Scientist: The site on PtsN, a bacterial PTS IIA-like nitrogen-regulatory protein, mixes charged arginines and polar histidines with greasy leucines and a methionine. How does a small helical binder cover such a surface while compensating the polar groups for the water they lose?

The target sequence is: MHLIDLLSPSRVRIERAVTSKKRLLENLAALLSESLGGELERAIFDNLCARERMGSTALGHGVAIPHGRCAQLNAAIGAFVRLSEPVDFGAADGQPVDLIFALAVPQHFTHQHLVLLAELADMFARETVRDKLRAAPDTAALYRLLSDWQPASDAAA

The starting minibinder, 78 residues long, is: SPLATAERDARMVERRLEYARARERFGARAARLAFRDDEDITEEDDGLTEEDARFHLRDARRFVRVARRQERRARRRR

Backbone model:
Amino acid sequence: MHLIDLLSPSRVRIERAVTSKKRLLENLAALLSESLGGELERAIFDNLCARERMGSTALGHGVAIPHGRCAQLNAAIGAFVRLSEPVDFGAADGQPVDLIFALAVPQHFTHQHLVLLAELADMFARETVRDKLRAAPDTAALYRLLSDWQPASDAAA
Amino acid sequence: SPLATAERDARMVERRLEYARARERFGARAARLAFRDDEDITEEDDGLTEEDARFHLRDARRFVRVARRQERRARRRR
Repeated sequence: MHLIDLLSPSRVRIERAVTSKKRLLENLAALLSESLGGELERAIFDNLCARERMGSTALGHGVAIPHGRCAQLNAAIGAFVRLSEPVDFGAADGQPVDLIFALAVPQHFTHQHLVLLAELADMFARETVRDKLRAAPDTAALYRLLSDWQPASDAAA
Repeated sequence: SPLATAERDARMVERRLEYARARERFGARAARLAFRDDEDITEEDDGLTEEDARFHLRDARRFVRVARRQERRARRRR
């Protein structure tokens, strides 16, 4: 699955700061539900919080992948936020996060959910990717970087 | 370390699954009494169904695999 299938330009944002982890999760739910209506927004927020309660989704190096499932979704949907001022996200490495990829998936997802998480983790594990995302001048550049990225899917591997 | 944290998180989710099973099988009061000494089980867990807890456990175990892969990758880059 390609990240372009998860994103639209309107779900890629640059924000100066957020006051807290909870506020970030609220903002992410609003962003993920932008085209789907407000009642879905609450369901996504509750599920992001439910997942986060099971342990921080921070990966280290300033990256988090908040995620959750929602019964009303028919396809996976993503959002990306860069914060100019990082927020505490409970990361095991103690580093506050400034690169956030949020993911909402249908309730029936099982295997595909794991594949998406693994691909996101692999992308953000690359320092060059994190550097390019931090250096991007605007949301259009961020969107292009994310949508043009190809997972390491070389069949000759 | 991220791997140790992910492993700890998965063990805690497993305990929440046990609590959800106990609630379903023996009811809320009996389950609460049985888990009274578990500081990680709170009233927020009272709304967690067994089905949802099983999903969260699969997800937490996936996160352990992600963290383990990242640890191996970091060692090789050293």

Colleague: We can compare each binder mutant with the current lead, the best design up to that point. All the structures and binding effects here are computed rather than measured.

Scientist: What does F55→Q do in the binder's third helix?

Colleague: It is predicted to bind much worse. F55 rests against the target's R69 and H113, and with glutamine there is no reliable bound arrangement. A flexible amide probably cannot replace the ring's broad, flat face.

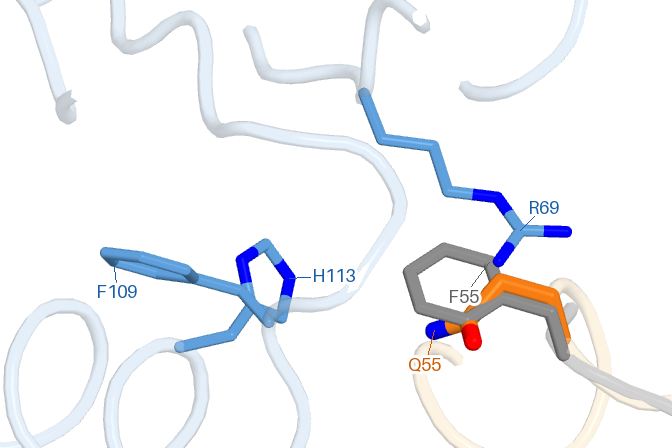
F55→Q is overlaid on the earlier pose, with the old side chain gray, the new one orange, and target residues R69, F109 and H113 blue. Here and below, any dashes link polar atoms that lie close in one sampled model; only those that persist from model to model count as bonds in the text.

Scientist: And P2→F, in the first helix?

Colleague: Predicted binding is much better, making this the current lead. Proline touches the target's A92, whereas phenylalanine reaches its L59, plausibly burying more hydrophobic surface.

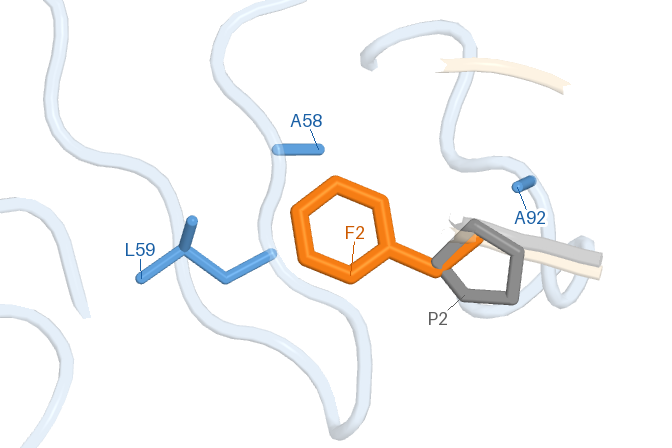
P2→F is shown with target residues A58, L59 and A92.

Scientist: What about V13→Q, further along that helix?

Colleague: This mutant is predicted to bind much worse. Valine sits against the target's M54, and glutamine leaves the docking uncertain. The methionine seems to prefer a nonpolar neighbor.

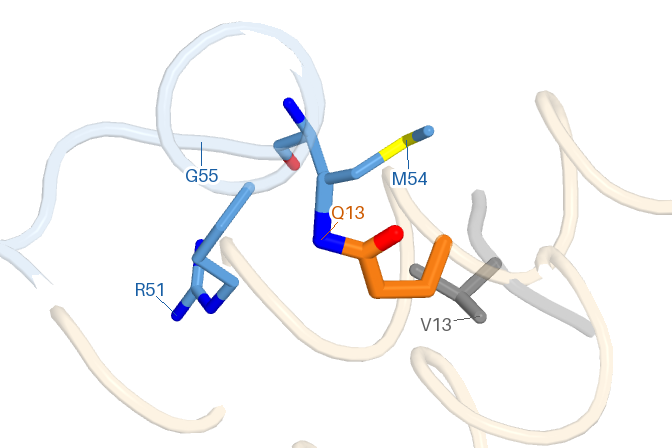
V13→Q is shown with target residues R51, M54 and G55.

Scientist: How does V13→F/F55→L fare?

Colleague: Much worse, by prediction. No dependable complex remains to show what replaces the contacts with target M54, R69 and H113. Both replacements are hydrophobic, so shape probably matters too, though either could be responsible.

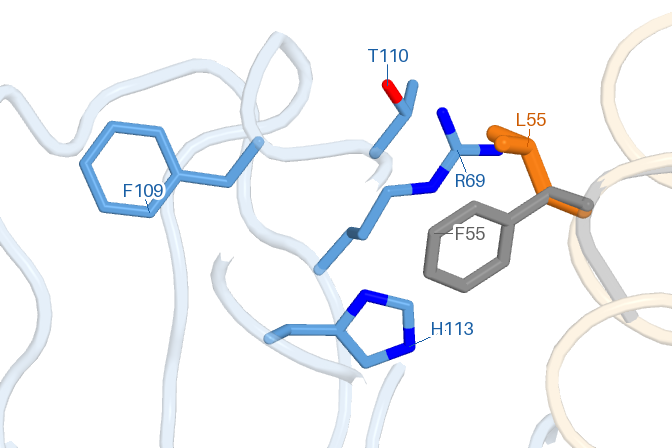
F55→L is overlaid on the earlier pose beside target R69, F109, T110 and H113.

Scientist: Suppose we take S1→A/D59→N, at the N-terminus and in the third helix?

Colleague: Binding is predicted to be much worse. S1 only grazes target A92, and alanine has no lasting contact. D59, however, forms a salt bridge with target R51 and a hydrogen bond to H67, while neutral asparagine lies against target L117 in a shifted pose. Losing the charge is the likelier cause.

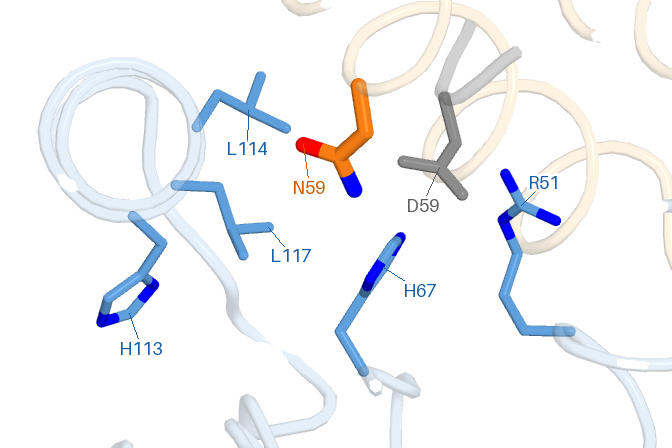
D59→N is shown among target R51, H67, H113, L114 and L117.

Scientist: And F55→W/D59→N?

Colleague: It is also predicted to bind much worse, with no trustworthy placement. The ring beside target R69 grows and the acid facing target R51 disappears, so tryptophan cannot be judged separately.

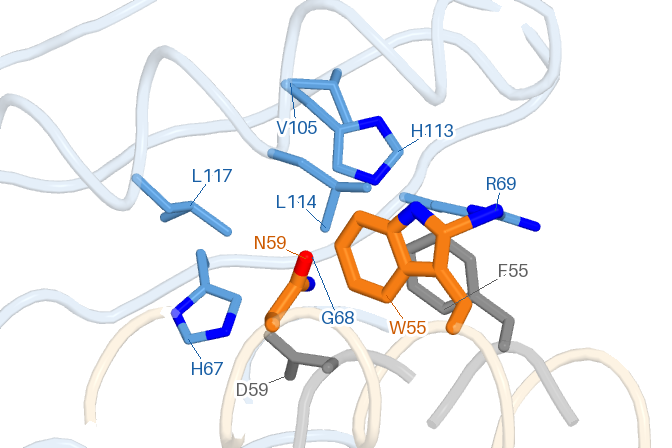
F55→W/D59→N appears with target residues including H67, R69 and H113.

Scientist: What comes of T5→V/R62→F, in the first and third helices?

Colleague: The pair is predicted to bind better and joins F2 in the current lead. Valine settles onto target A92, which threonine only brushes. F62 keeps arginine's contacts with target L114 and A118 and adds L117, while binder F2 gains contacts with target G60, A92 and D93. Both mutations plausibly suit these nonpolar surroundings, but their shares are unknown.

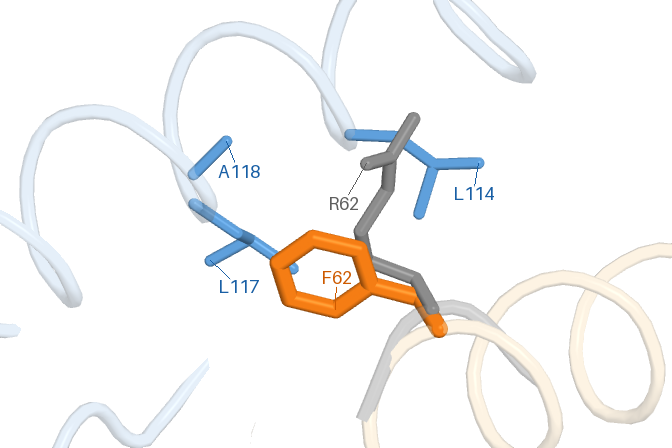
R62→F is shown with target L114, L117 and A118.

Scientist: How about D9→L/V66→L, in the same helices?

Colleague: The prediction is much worse binding. L9 presses on target G55, where aspartate makes only light contact, and L66 stays on target A121. Meanwhile binder F2 loses target L59, G60 and D93, so the added bulk may disturb how the helices sit.

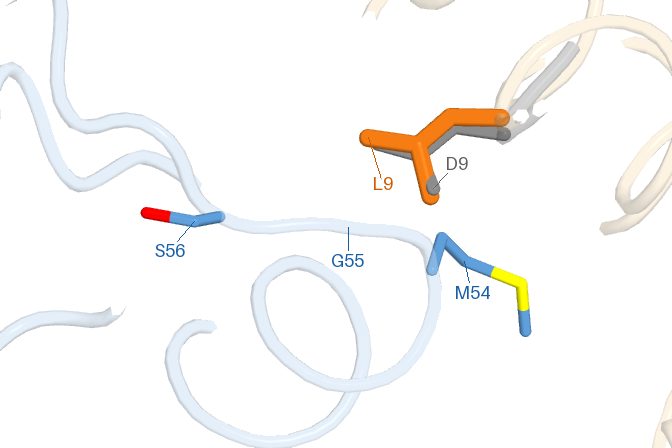
D9→L is shown with target M54, G55 and S56.

Scientist: And D9→W/F62→V?

Colleague: That mutant is predicted to bind much worse. Tryptophan meets target S56, valine gives up target L117, and the binder shifts. Crowding at position 9, shorter reach at 62, or both could explain it.

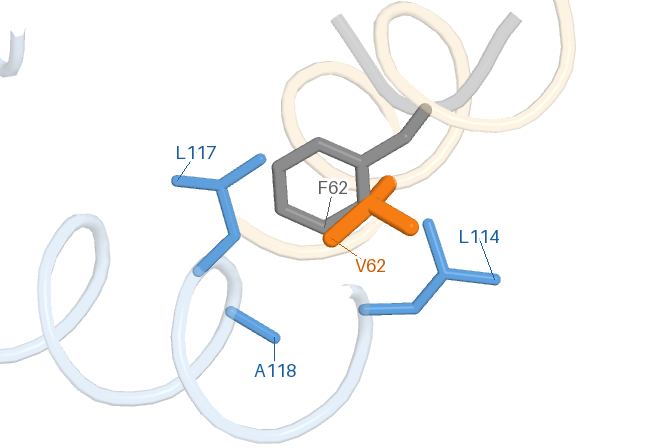
F62→V is shown with target L114, L117 and A118.

Scientist: What happens with R16→D/R58→Q, again in the first and third helices?

Colleague: Predicted binding gets worse. Aspartate removes a positive charge near target R53 but largely loses arginine's packing on M54, and the salt bridge from binder D45 to R53 disappears. Position 58 only skims target T110 and L114 either way. R16's packing may be worth its unfavorable charge.

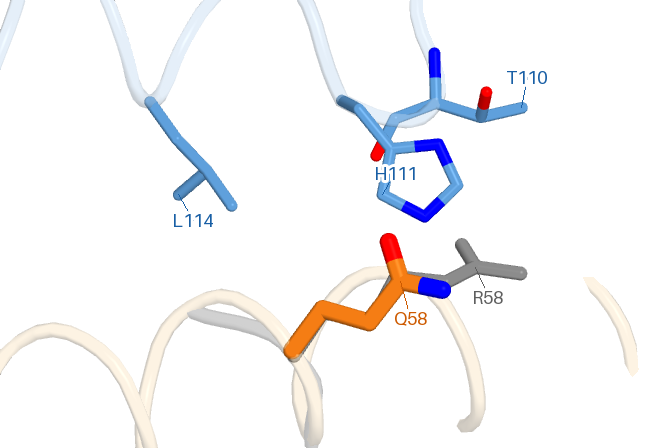
R58→Q is shown with target T110, H111 and L114.

Scientist: What of E44→K/F63→L, in a loop and the third helix?

Colleague: It is predicted to bind much worse, without a credible bound structure. In the current lead, E44 pairs with target R53, and F63 nestles among target T57, L59, I65 and H67. Lysine could repel the arginine, and leucine could underfill the ring's place.

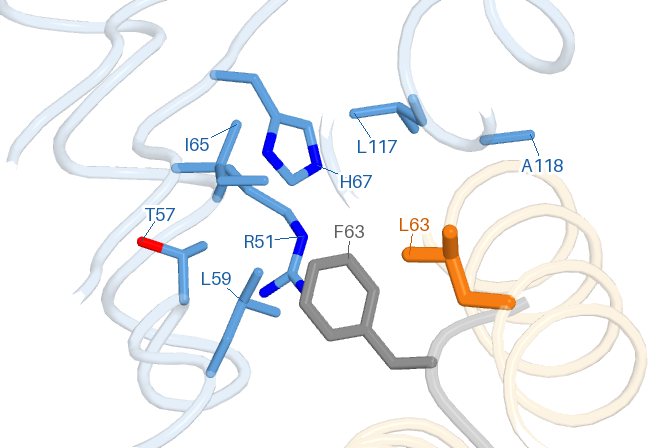
F63→L appears with target residues including T57, L59, I65 and H67.

Scientist: And F2→P/R58→M?

Colleague: This is predicted to bind better and becomes the current lead. The restored proline keeps only target A92, but methionine lies snugly against target T110 and L114. Binder M12 also gains target M54, and R16 hydrogen-bonds to the target's R53 backbone. Since phenylalanine beats proline in the earlier comparison, methionine is the likelier contributor, although it is not isolated.

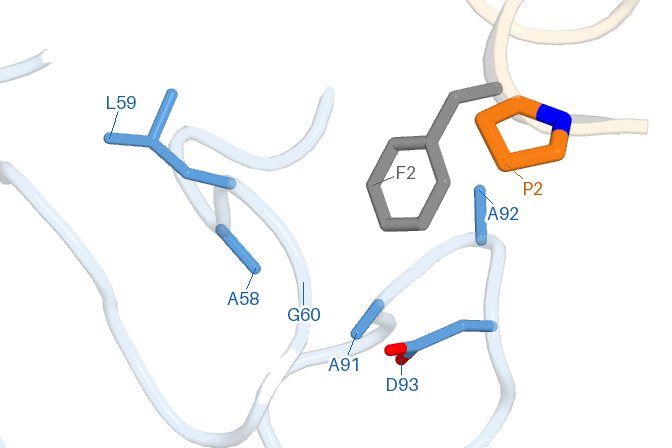
F2→P appears with target residues including L59, G60, A92 and D93.

Scientist: What does F55→D do?

Colleague: It makes predicted binding much worse. Aspartate gains a salt bridge to target R69, but the ring's packing on R69 and H113 goes, as does binder E51's bridge to that arginine. Charge complementarity apparently cannot replace aromatic surface here.

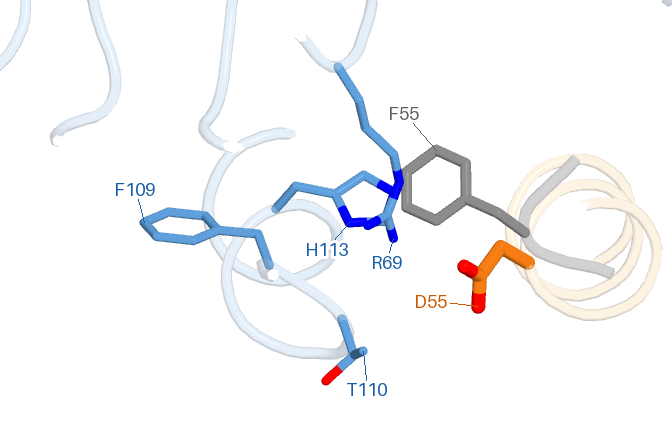
F55→D is shown with target R69, F109, T110 and H113.

Scientist: How about E51→W/D59→E, both in the third helix?

Colleague: Together they are predicted to bind much worse. Tryptophan trades the salt bridge with target R69 for packing on R69 and T110. Glutamate keeps aspartate's polar links to target R51, H67 and H113 but loses its close packing. The missing charge at 51 or the extra length at 59 may be to blame.

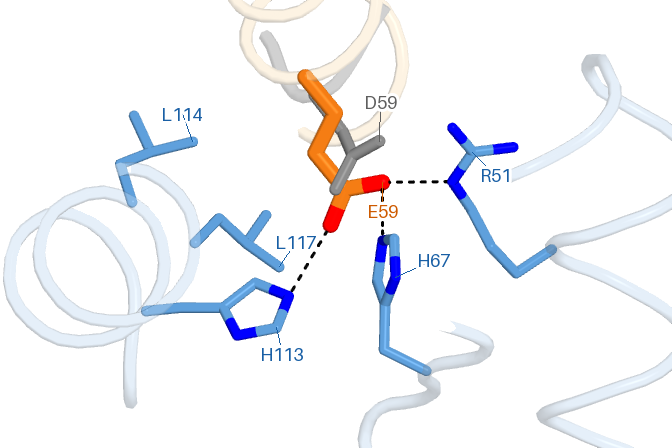
D59→E is shown among target R51, H67, H113, L114 and L117.

Scientist: And R36→E/M58→G, in a loop and the third helix?

Colleague: Worse binding is predicted. Position 36 has no persistent target contact with either residue. Glycine loses methionine's packing on target T110 and L114 and tends to destabilize helices, making it the stronger suspect.

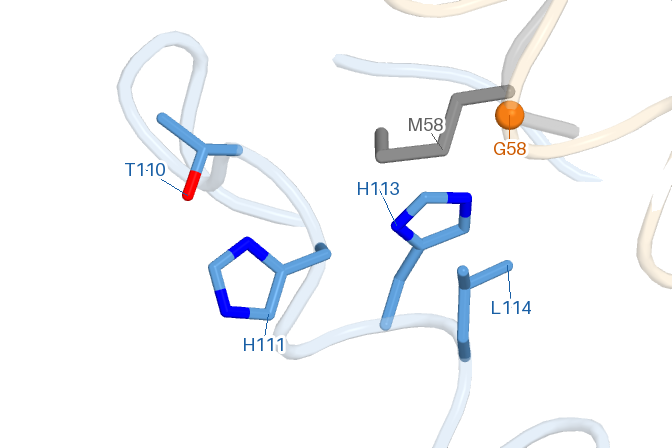
M58→G is shown with target T110, H111, H113 and L114.

Scientist: What about D59→Y/F62→I?

Colleague: The mutant is predicted to bind much worse and cannot be placed with confidence. Tyrosine puts a bulky neutral ring where aspartate pairs with target R51, and isoleucine may cover target L114, L117 and A118 less well than phenylalanine.

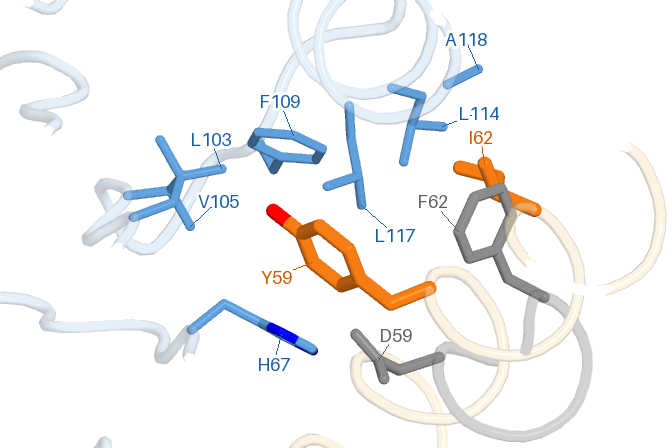
D59→Y/F62→I appears with target residues including H67, L114, L117 and A118.

Scientist: How does R73→K fare, late in the third helix?

Colleague: Predicted binding is about the same, and the current lead keeps arginine. Its salt bridge with target D122 gives way to a glancing contact with A125, suggesting that this bridge adds little.

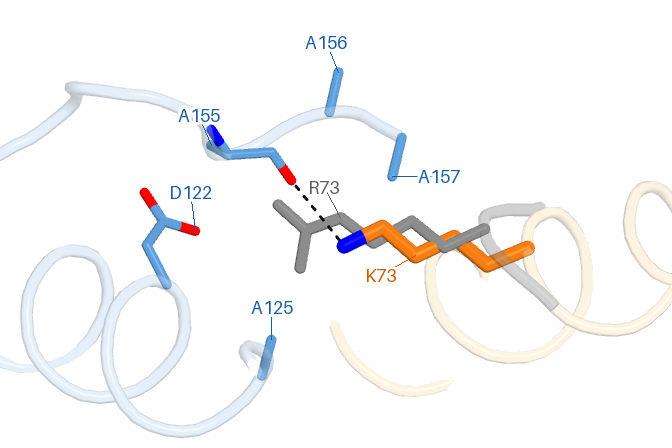
R73→K appears with target residues including D122 and A125.

Scientist: And the loop mutation D45→L?

Colleague: It is predicted to bind worse. The salt bridge to target R53 is lost, and leucine finds no stable partner. Binder R16 and E44 also lose contacts around target R53 and M54, so the aspartate may steady that region.

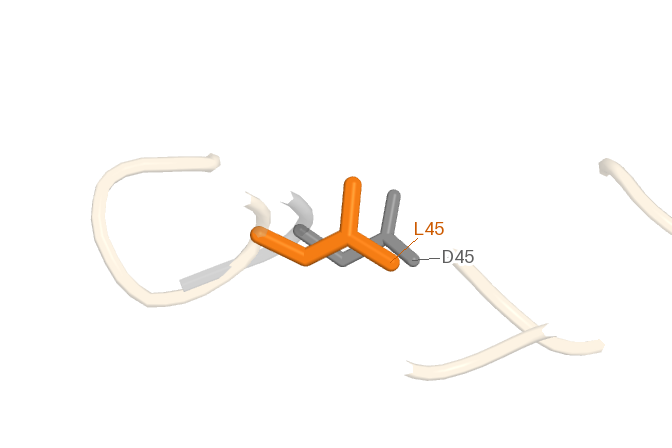
D45→L is shown with the old binder overlaid on the new pose and no target residue near enough to draw.

Scientist: What does F55→W/F63→Y do?

Colleague: Predicted binding is essentially unchanged, so the current lead stays. Tryptophan retains target R69 and H113, adds G68 and T110, and hydrogen-bonds to H113 and the F109 backbone. Tyrosine loses target I65 but hydrogen-bonds to the T57 backbone, and the binder's own R69 loses its bridge to target D122. Other aromatics seem tolerated, with the new hydrogen bonds perhaps only repaying the cost of shedding water.

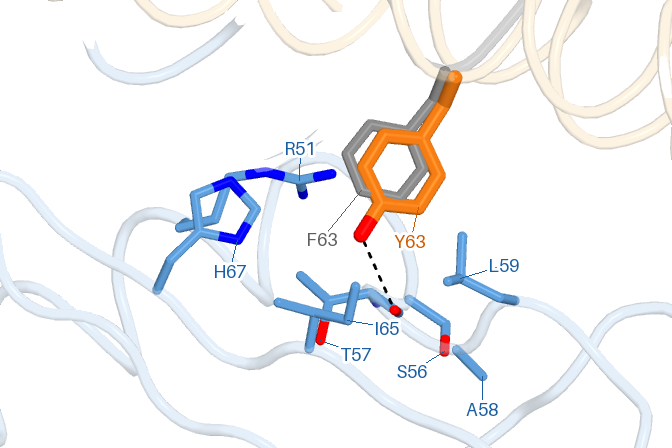
F63→Y appears with target residues including T57, L59, I65 and H67.

Scientist: Which design is best overall?

Colleague: The one carrying T5→V/R58→M/R62→F, with proline back at position 2. It is predicted to bind much better than the start, through a confidently modelled interface.

Its sequence is: SPLAVAERDARMVERRLEYARARERFGARAARLAFRDDEDITEEDDGLTEEDARFHLMDARFFVRVARRQERRARRRR

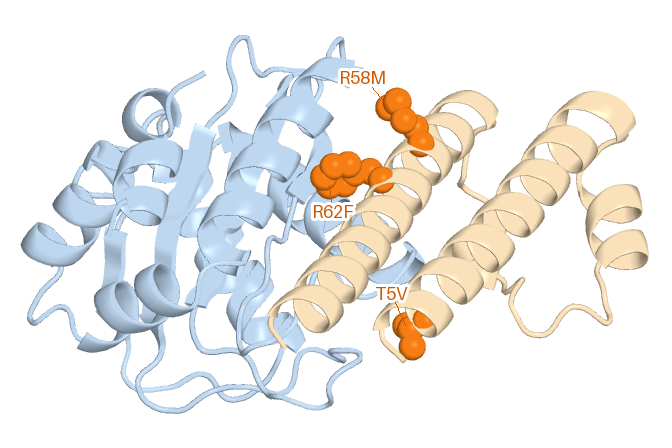
The whole final complex shows the target in pale blue, the binder in pale orange, and side chains that differ from the start as orange spheres.

Scientist: So what does this target want from a binder?

Colleague: The predictions favor a third helix with a short acid surrounded by hydrophobic side chains. Binder D59 faces target R51, H67 and H113, and every mutant replacing it fares much worse, although each carries another mutation. Around it, they favor an aromatic at 55 against target R69 and H113, another at 63 against target L59 and H67, and methionine at 58 with phenylalanine at 62 over the target's L114 patch.

In the first helix, they favor valine at 13 against target M54 and possibly valine at 5 against A92. Phenylalanine at 2 helps in one setting but is not required. Binder acids E44 and D45 meet target R53, and E51 and D52 meet target R69, with D45 the best supported individually.

The predictions argue against polar replacements at 13 and nonaromatic ones at 55, and more tentatively against bulk at 9, glycine at 58 or removing the acids that face the target's arginines. A new salt bridge or hydrogen bond needs weighing against the contacts it displaces.